Side-chain replacements in a minibinder against a Microbacterium RNA polymerase sigma factor

The target was an RNA polymerase sigma factor from Microbacterium: MSAREKRRDAAIASAREEFAALFAEHRTTVRRYLERGLSNDDDVDDVLGDVFMLAWVKFDPKRPFRLAWLLKVADNKLRDHERGAKARARLFDAIGLMSVPGAGRADVLDHLAVRQAVATLNQRERSIVELIYSERLSAGEVAVRLGCSQAAVNTALSRARTKLRAQLATESDAAPPVSTTGLVAVPRGDS

The starting minibinder was: SMEEKLKDLDAFERAQFAYFLKQYRKNGFTLEELLDYIERDYGERIPTESWRKLKKAFRKVLG

In silico complex, binder last:
Amino acid sequence: MSAREKRRDAAIASAREEFAALFAEHRTTVRRYLERGLSNDDDVDDVLGDVFMLAWVKFDPKRPFRLAWLLKVADNKLRDHERGAKARARLFDAIGLMSVPGAGRADVLDHLAVRQAVATLNQRERSIVELIYSERLSAGEVAVRLGCSQAAVNTALSRARTKLRAQLATESDAAPPVSTTGLVAVPRGDS
Amino acid sequence: SMEEKLKDLDAFERAQFAYFLKQYRKNGFTLEELLDYIERDYGERIPTESWRKLKKAFRKVLG
């Protein structure tokens, strides 16, 4: 490893230590804030990881962030999480797979299964699904956005729903969640 | 086991791994697309040795 690489790595390691100490100082306050908006610890840990990574990417040792800024980041990520959960619920309603009770367990399975299923769609189908269910556009608004007819949007949406229904029906069995969600730990602090 | 595959990562690197694994799933990346994404957008924030360890961990988990 070159001398330049060693100096760069040392600078990053120093910034990591400063960041970790600053984040740890506020971690409990941020976690408490997220708990007000989220119903289970897995979701809290997930969003806290998002806050951690965004804060790290934005971290400047010469201008360290303050608690107020960190809580603003947390609020933005909480809103993003809520929109994602609502989008998934709308999608599941639309394809007729909301037959499984227990929102908490369904939410964990939904995260992995939905992302994998959406990834199998072609680019147009994926765009339409995201515009309808994540951005809440009407089929007419999607048609304008994509420069096509509403009939074309409806046809593509029908095909996407059929593909998603097939994929998510096989995933709707009560398979245990992948344990990787337990690996999101804030590197400093109490737990 | 996942713990065994991640044993060489420190807590900071494990937080990064979990975040990037979520991006992999969310965006439908191939493994190579994930590694390119990380290097391009986060490379200046990851020490050389941490990056080597992260790549090795992703290849064990996703390869």

None of these binders was made or assayed; all structures and binding effects are computed predictions.

Round 1. The modelled interface after L21M+E49M was less stable than that of the starting design, which remained the running best. Binder L21 had rested against target T180, whereas methionine found no lasting partner. Binder position 49 only grazed target D9 with either side chain, so the lost packing at position 21 was the likelier cause.

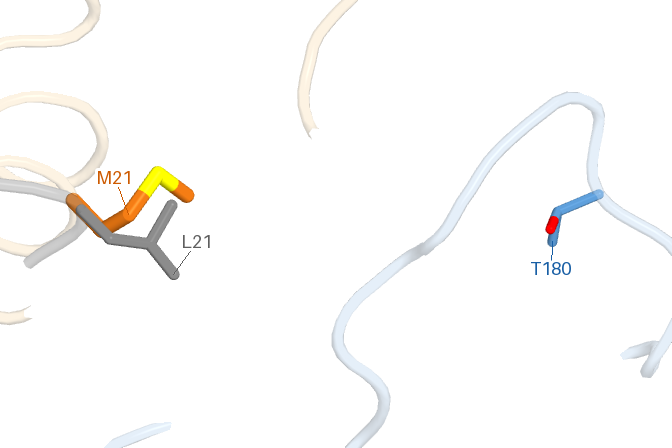
L21M near target T180, with the old side chain in gray, the new one in orange and the target in blue. Each close-up shows one of several predicted models, with close polar atoms joined by dashes; the text goes by what most predictions agree on, which may be fewer bonds.

Round 2. Placed in the running best, M2I+A11D seemed inconsequential for predicted binding and was not kept. Binder I2 brushed target V178, S179 and L183, where methionine had brushed only S179, and binder D11 just reached target P187. Additional packing, of binder A15 against target V186 and P187 and of binder F17 against target L183, brought no evident benefit.

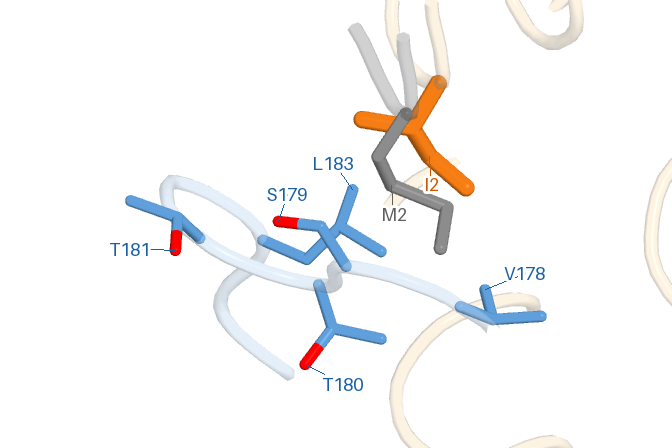
M2I beside target V178, S179, T180, T181 and L183.

Round 3. Of the running best and the M2F+A11M variant, the better predicted binder was the running best. Binder F2 lost methionine's faint touch on target S179, and binder M11, like alanine before it, had no stable partner. These small contact changes did not explain the decline.

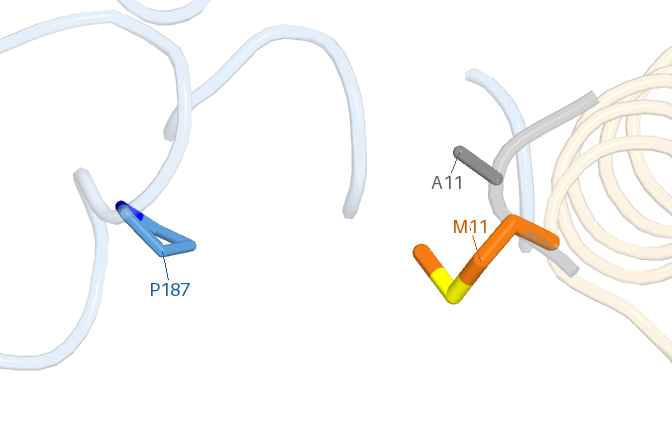
A11M shown with target P187.

Round 4. L21I+R25Y in the binder was expected to lower affinity and was set aside. Binder I21 still lay against target T180, and binder Y25 against target L112, so the contacts offered no clear cause. A β-branched isoleucine may have suited the helix less well than leucine, or the aromatic ring may have fitted poorly.

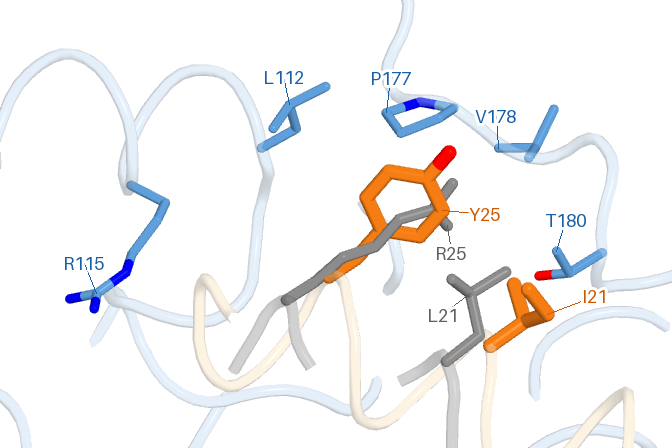
L21I+R25Y with target L112, R115, P177, V178 and T180.

Round 5. When D10E+R14A was made, computed binding went down, and the running best stood. Binder D10 had formed a salt bridge from its loop to target R16. Glutamate carried the same charge but lost the bridge, suggesting that side-chain length mattered. Target L183 also lost its packing with binder L6 and a light touch from binder R14, so neither replacement could be blamed alone.

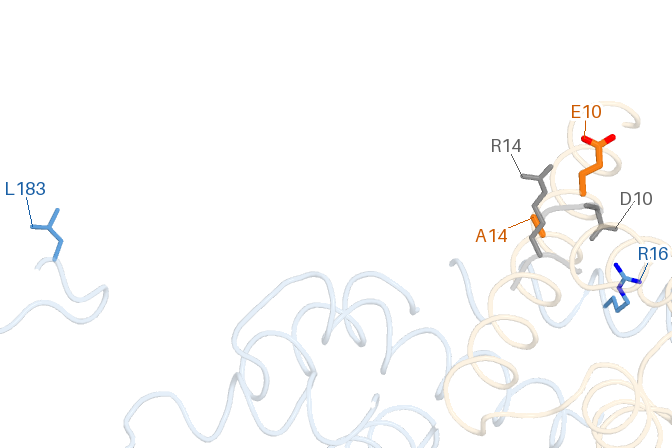
D10E+R14A with target R16 and L183.

Round 6. The M2I+D10W variant was predicted to bind far worse and was discarded. It could not be placed reliably on the target, leaving its contacts unknown. Since M2I had been tolerated in round 2, suspicion fell on D10W, which put a bulky, uncharged ring where aspartate had paired with target R16.

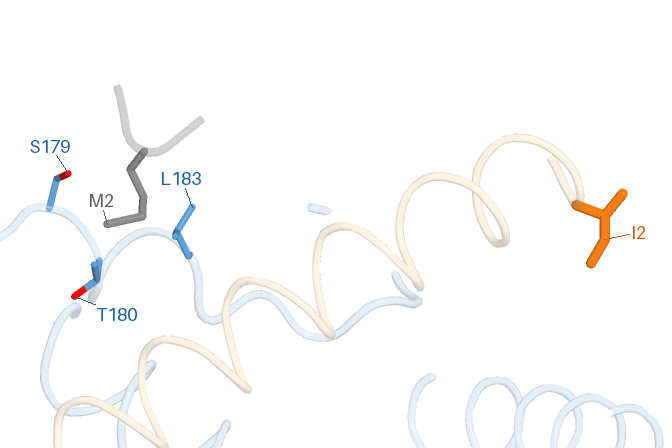
M2I near target S179, T180 and L183, with the variant overlaid on the earlier design's pose.

Round 7. The modelled interface after K22R+T48S was more stable, and this variant became the running best. Binder R22 preserved lysine's salt bridges to target D46 and D50 and its hydrogen bond to the D46 backbone, while adding packing against D46. Binder S48 kept a backbone hydrogen bond to target D9 but lacked threonine's side-chain bond to it and its packing against target M1. Nearby, binder R45 gained a bond to target W56 and lost one to V57. Arginine's broad guanidinium group plausibly suited the acidic patch, although neither replacement was tried alone.

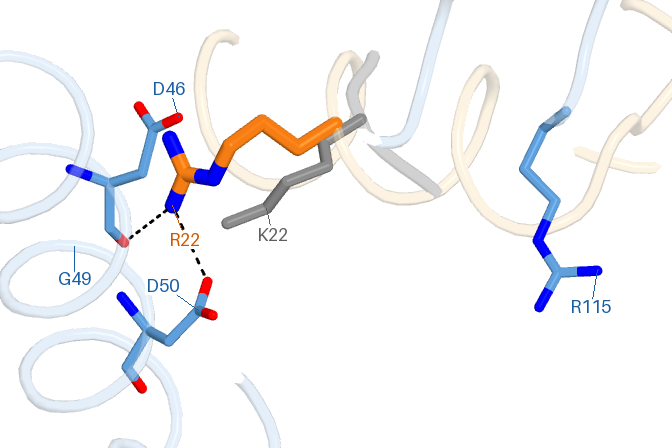
K22R with target D46, G49, D50 and R115.

Round 8. In the new running best, R25S+R45F appeared to make little difference to predicted binding and was not adopted. Binder S25 still met target L112. Binder F45 gave up arginine's hydrogen bonds to the backbone of target W56 and F59, yet retained its own backbone bond to W56 and its packing on W56 and V57. That packing may have sufficed, or a new salt bridge between binder K26 and target D50 may have compensated.

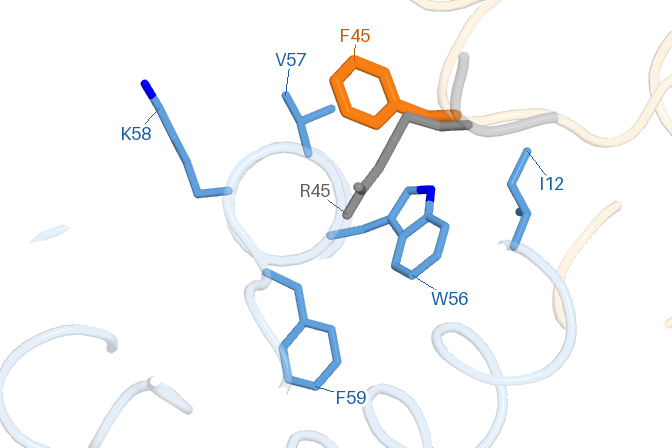
R45F with target I12, W56, V57, K58 and F59.

Round 9. Between the running best and the A11D+E13Q variant, the predictions favored the running best by a wide margin. Binder D11 skimmed target P187, binder position 13 stayed marginally in touch with target R16, and binder R45 exchanged a bond to the target W56 backbone for one to V57. These changes hardly accounted for so large a drop. As A11D had been tolerated earlier, removing a negative charge near target R16 was a possible cause.

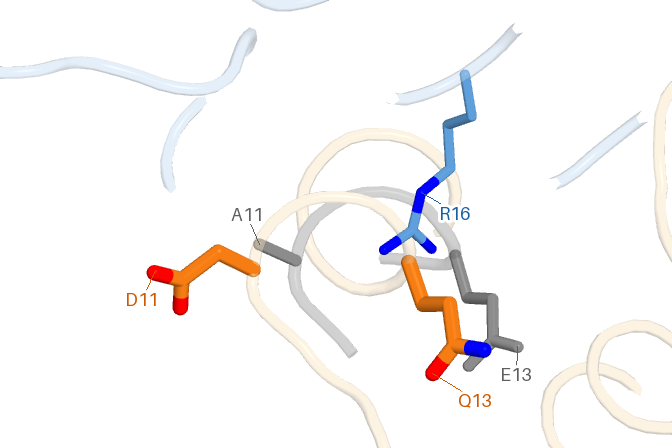
A11D+E13Q with target R16.

Round 10. Q16M+P47D was expected to raise affinity, and both replacements joined the running best. Binder D47 kept proline's packing against target D9 and I12 and added a salt bridge to target R16, which also gained a hydrogen bond with binder S50. Binder R45 recovered its bond to the target V57 backbone. Binder M16 lay against target M53 as glutamine had, but offered a more hydrophobic surface. Charge pairing, nonpolar packing or both could have produced the gain.

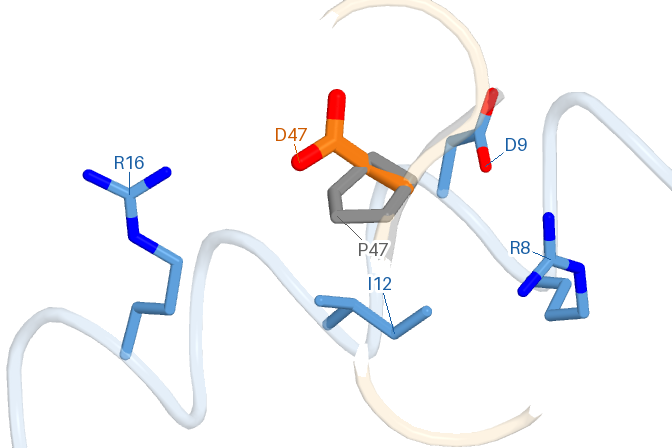
P47D with target R8, D9, I12 and R16.

Round 11. When R45Y+S48P was introduced, computed binding fell sharply, and the pair was dropped. Binder S48 had by then bonded to target D9 through both backbone and side chain; proline, lacking an amide hydrogen and a hydroxyl, did neither. Binder Y45 lost arginine's side-chain hydrogen bonds and its packing on target W56. The binder shifted, and its R22 lost the bridge to target D50 and the bond to the D46 backbone. Because an aromatic ring had been tolerated at position 45, proline was the stronger suspect.

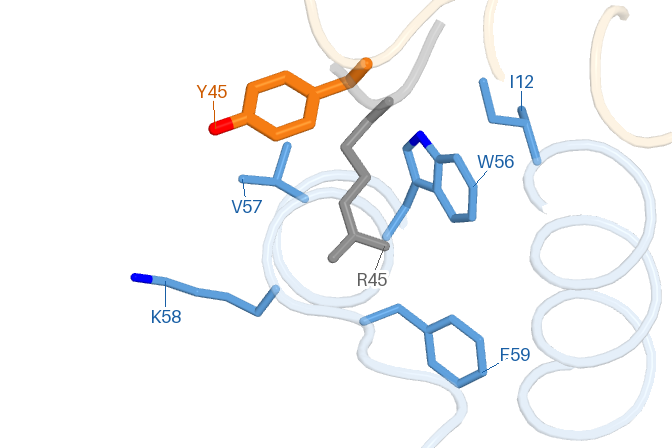
R45Y with target I12, W56, V57, K58 and F59.

Round 12. The R22Q+R45A variant probably bound worse, according to the prediction, and was not retained. Neutral Q22 in the binder still leaned on target D46 but lost the hydrogen bond there and the salt bridges to D46 and D50. Binder A45 lost arginine's side-chain hydrogen bonds and its packing on target V57, and binder G43 let go of target R8. Either replacement could have contributed.

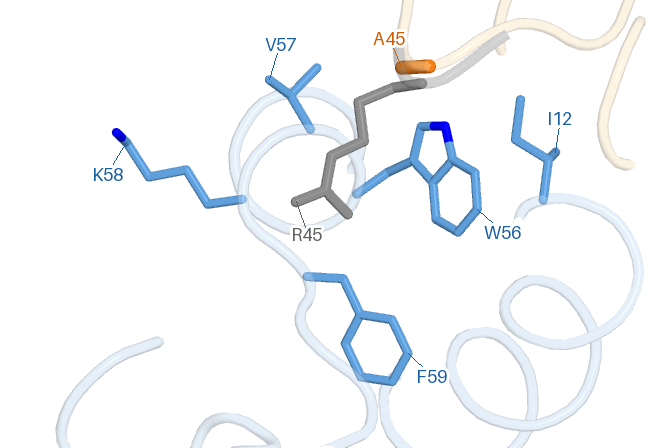
R45A with target I12, W56, V57, K58 and F59.

Round 13. The modelled interface after A15G+K26L was less stable, leaving the running best unchanged. The binder moved, and its L26 packed against target H111 and made a backbone hydrogen bond to target R115, which lysine had only grazed. Binder G15, however, scarcely reached target F52, where alanine had packed. The missing methyl group and glycine's weak helix preference may have outweighed the new contacts.

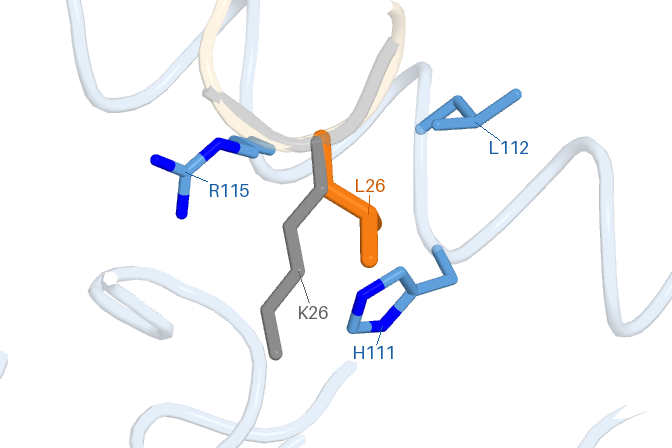
K26L near target H111, L112 and R115, with the old binder overlaid on the new pose.

Round 14. Placed in the running best, F20E+Y24E seemed strongly unfavorable to predicted binding and was rejected. No dependable arrangement of the complex emerged. Binder F20 had covered target M53, a nonpolar partner ill suited to a carboxylate. Binder Y24 had made no persistent target contact, though it might have supported the binder's own fold.

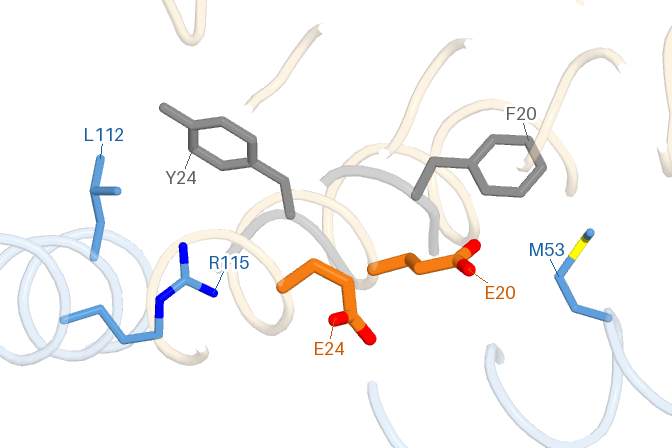
F20E+Y24E near target M53, L112 and R115, with the variant overlaid on the earlier design's pose.

Round 15. Of the running best and the F12A+D47N variant, the running best was by far the better predicted binder. The variant's position on the target was too uncertain to assign contacts. Binder F12 had nestled among target R16, F19, F52 and W56, and binder D47 had paired with R16. Removing the ring and the charge together probably undermined this region, though their shares could not be separated.

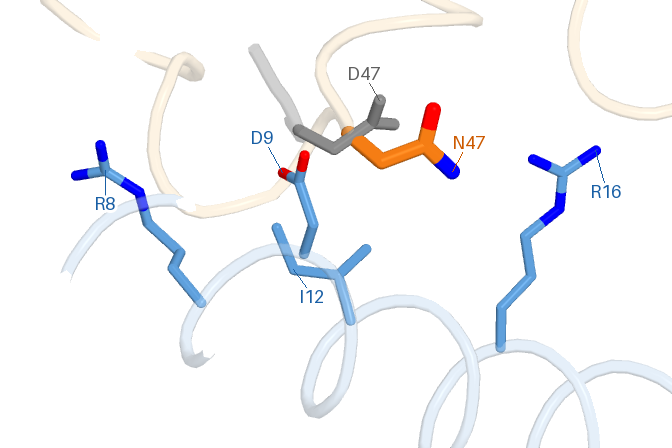
D47N with target R8, D9, I12 and R16.

The best design overall came from round 10, carried Q16M+K22R+P47D+T48S, and was predicted to bind far better than the start, with a confidently modelled interface: SMEEKLKDLDAFERAMFAYFLRQYRKNGFTLEELLDYIERDYGERIDSESWRKLKKAFRKVLG

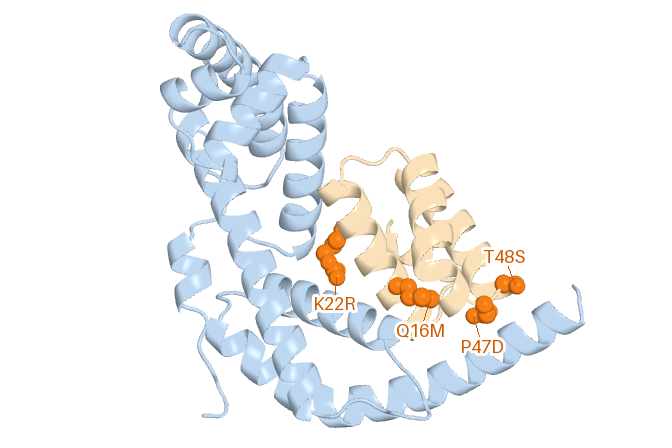
The whole final complex, with the target pale blue, the binder pale orange and the side chains that differ from the start as orange spheres.

For this target, the predictions favored a hydrophobic center flanked by complementary charges. At the center, the binder's second helix offered an aromatic F12 to target F19, F52 and W56, and the methyl group of A15 to F52. Binder M16, Y19 and F20, joined by Y42, gathered around target M53. Binder position 45 appeared to need a side chain able to pack on both target W56 and V57, as arginine and phenylalanine did.

Around that center, the predictions favored a positive charge, preferably arginine, at binder position 22, facing target D46 and D50. They also favored aspartates at binder positions 10 and 47, facing target R16, with binder E13 retained nearby, and a residue such as serine at position 48 that could hydrogen-bond to target D9.

The predictions argued against shrinking or charging the hydrophobic center, neutralizing the salt bridges, enlarging binder D10, or placing glycine at position 15 or proline at position 48. Replacements at the peripheral binder positions 2 and 11 brought no predicted gain. Because every round changed two residues, these preferences for single positions remained inferences.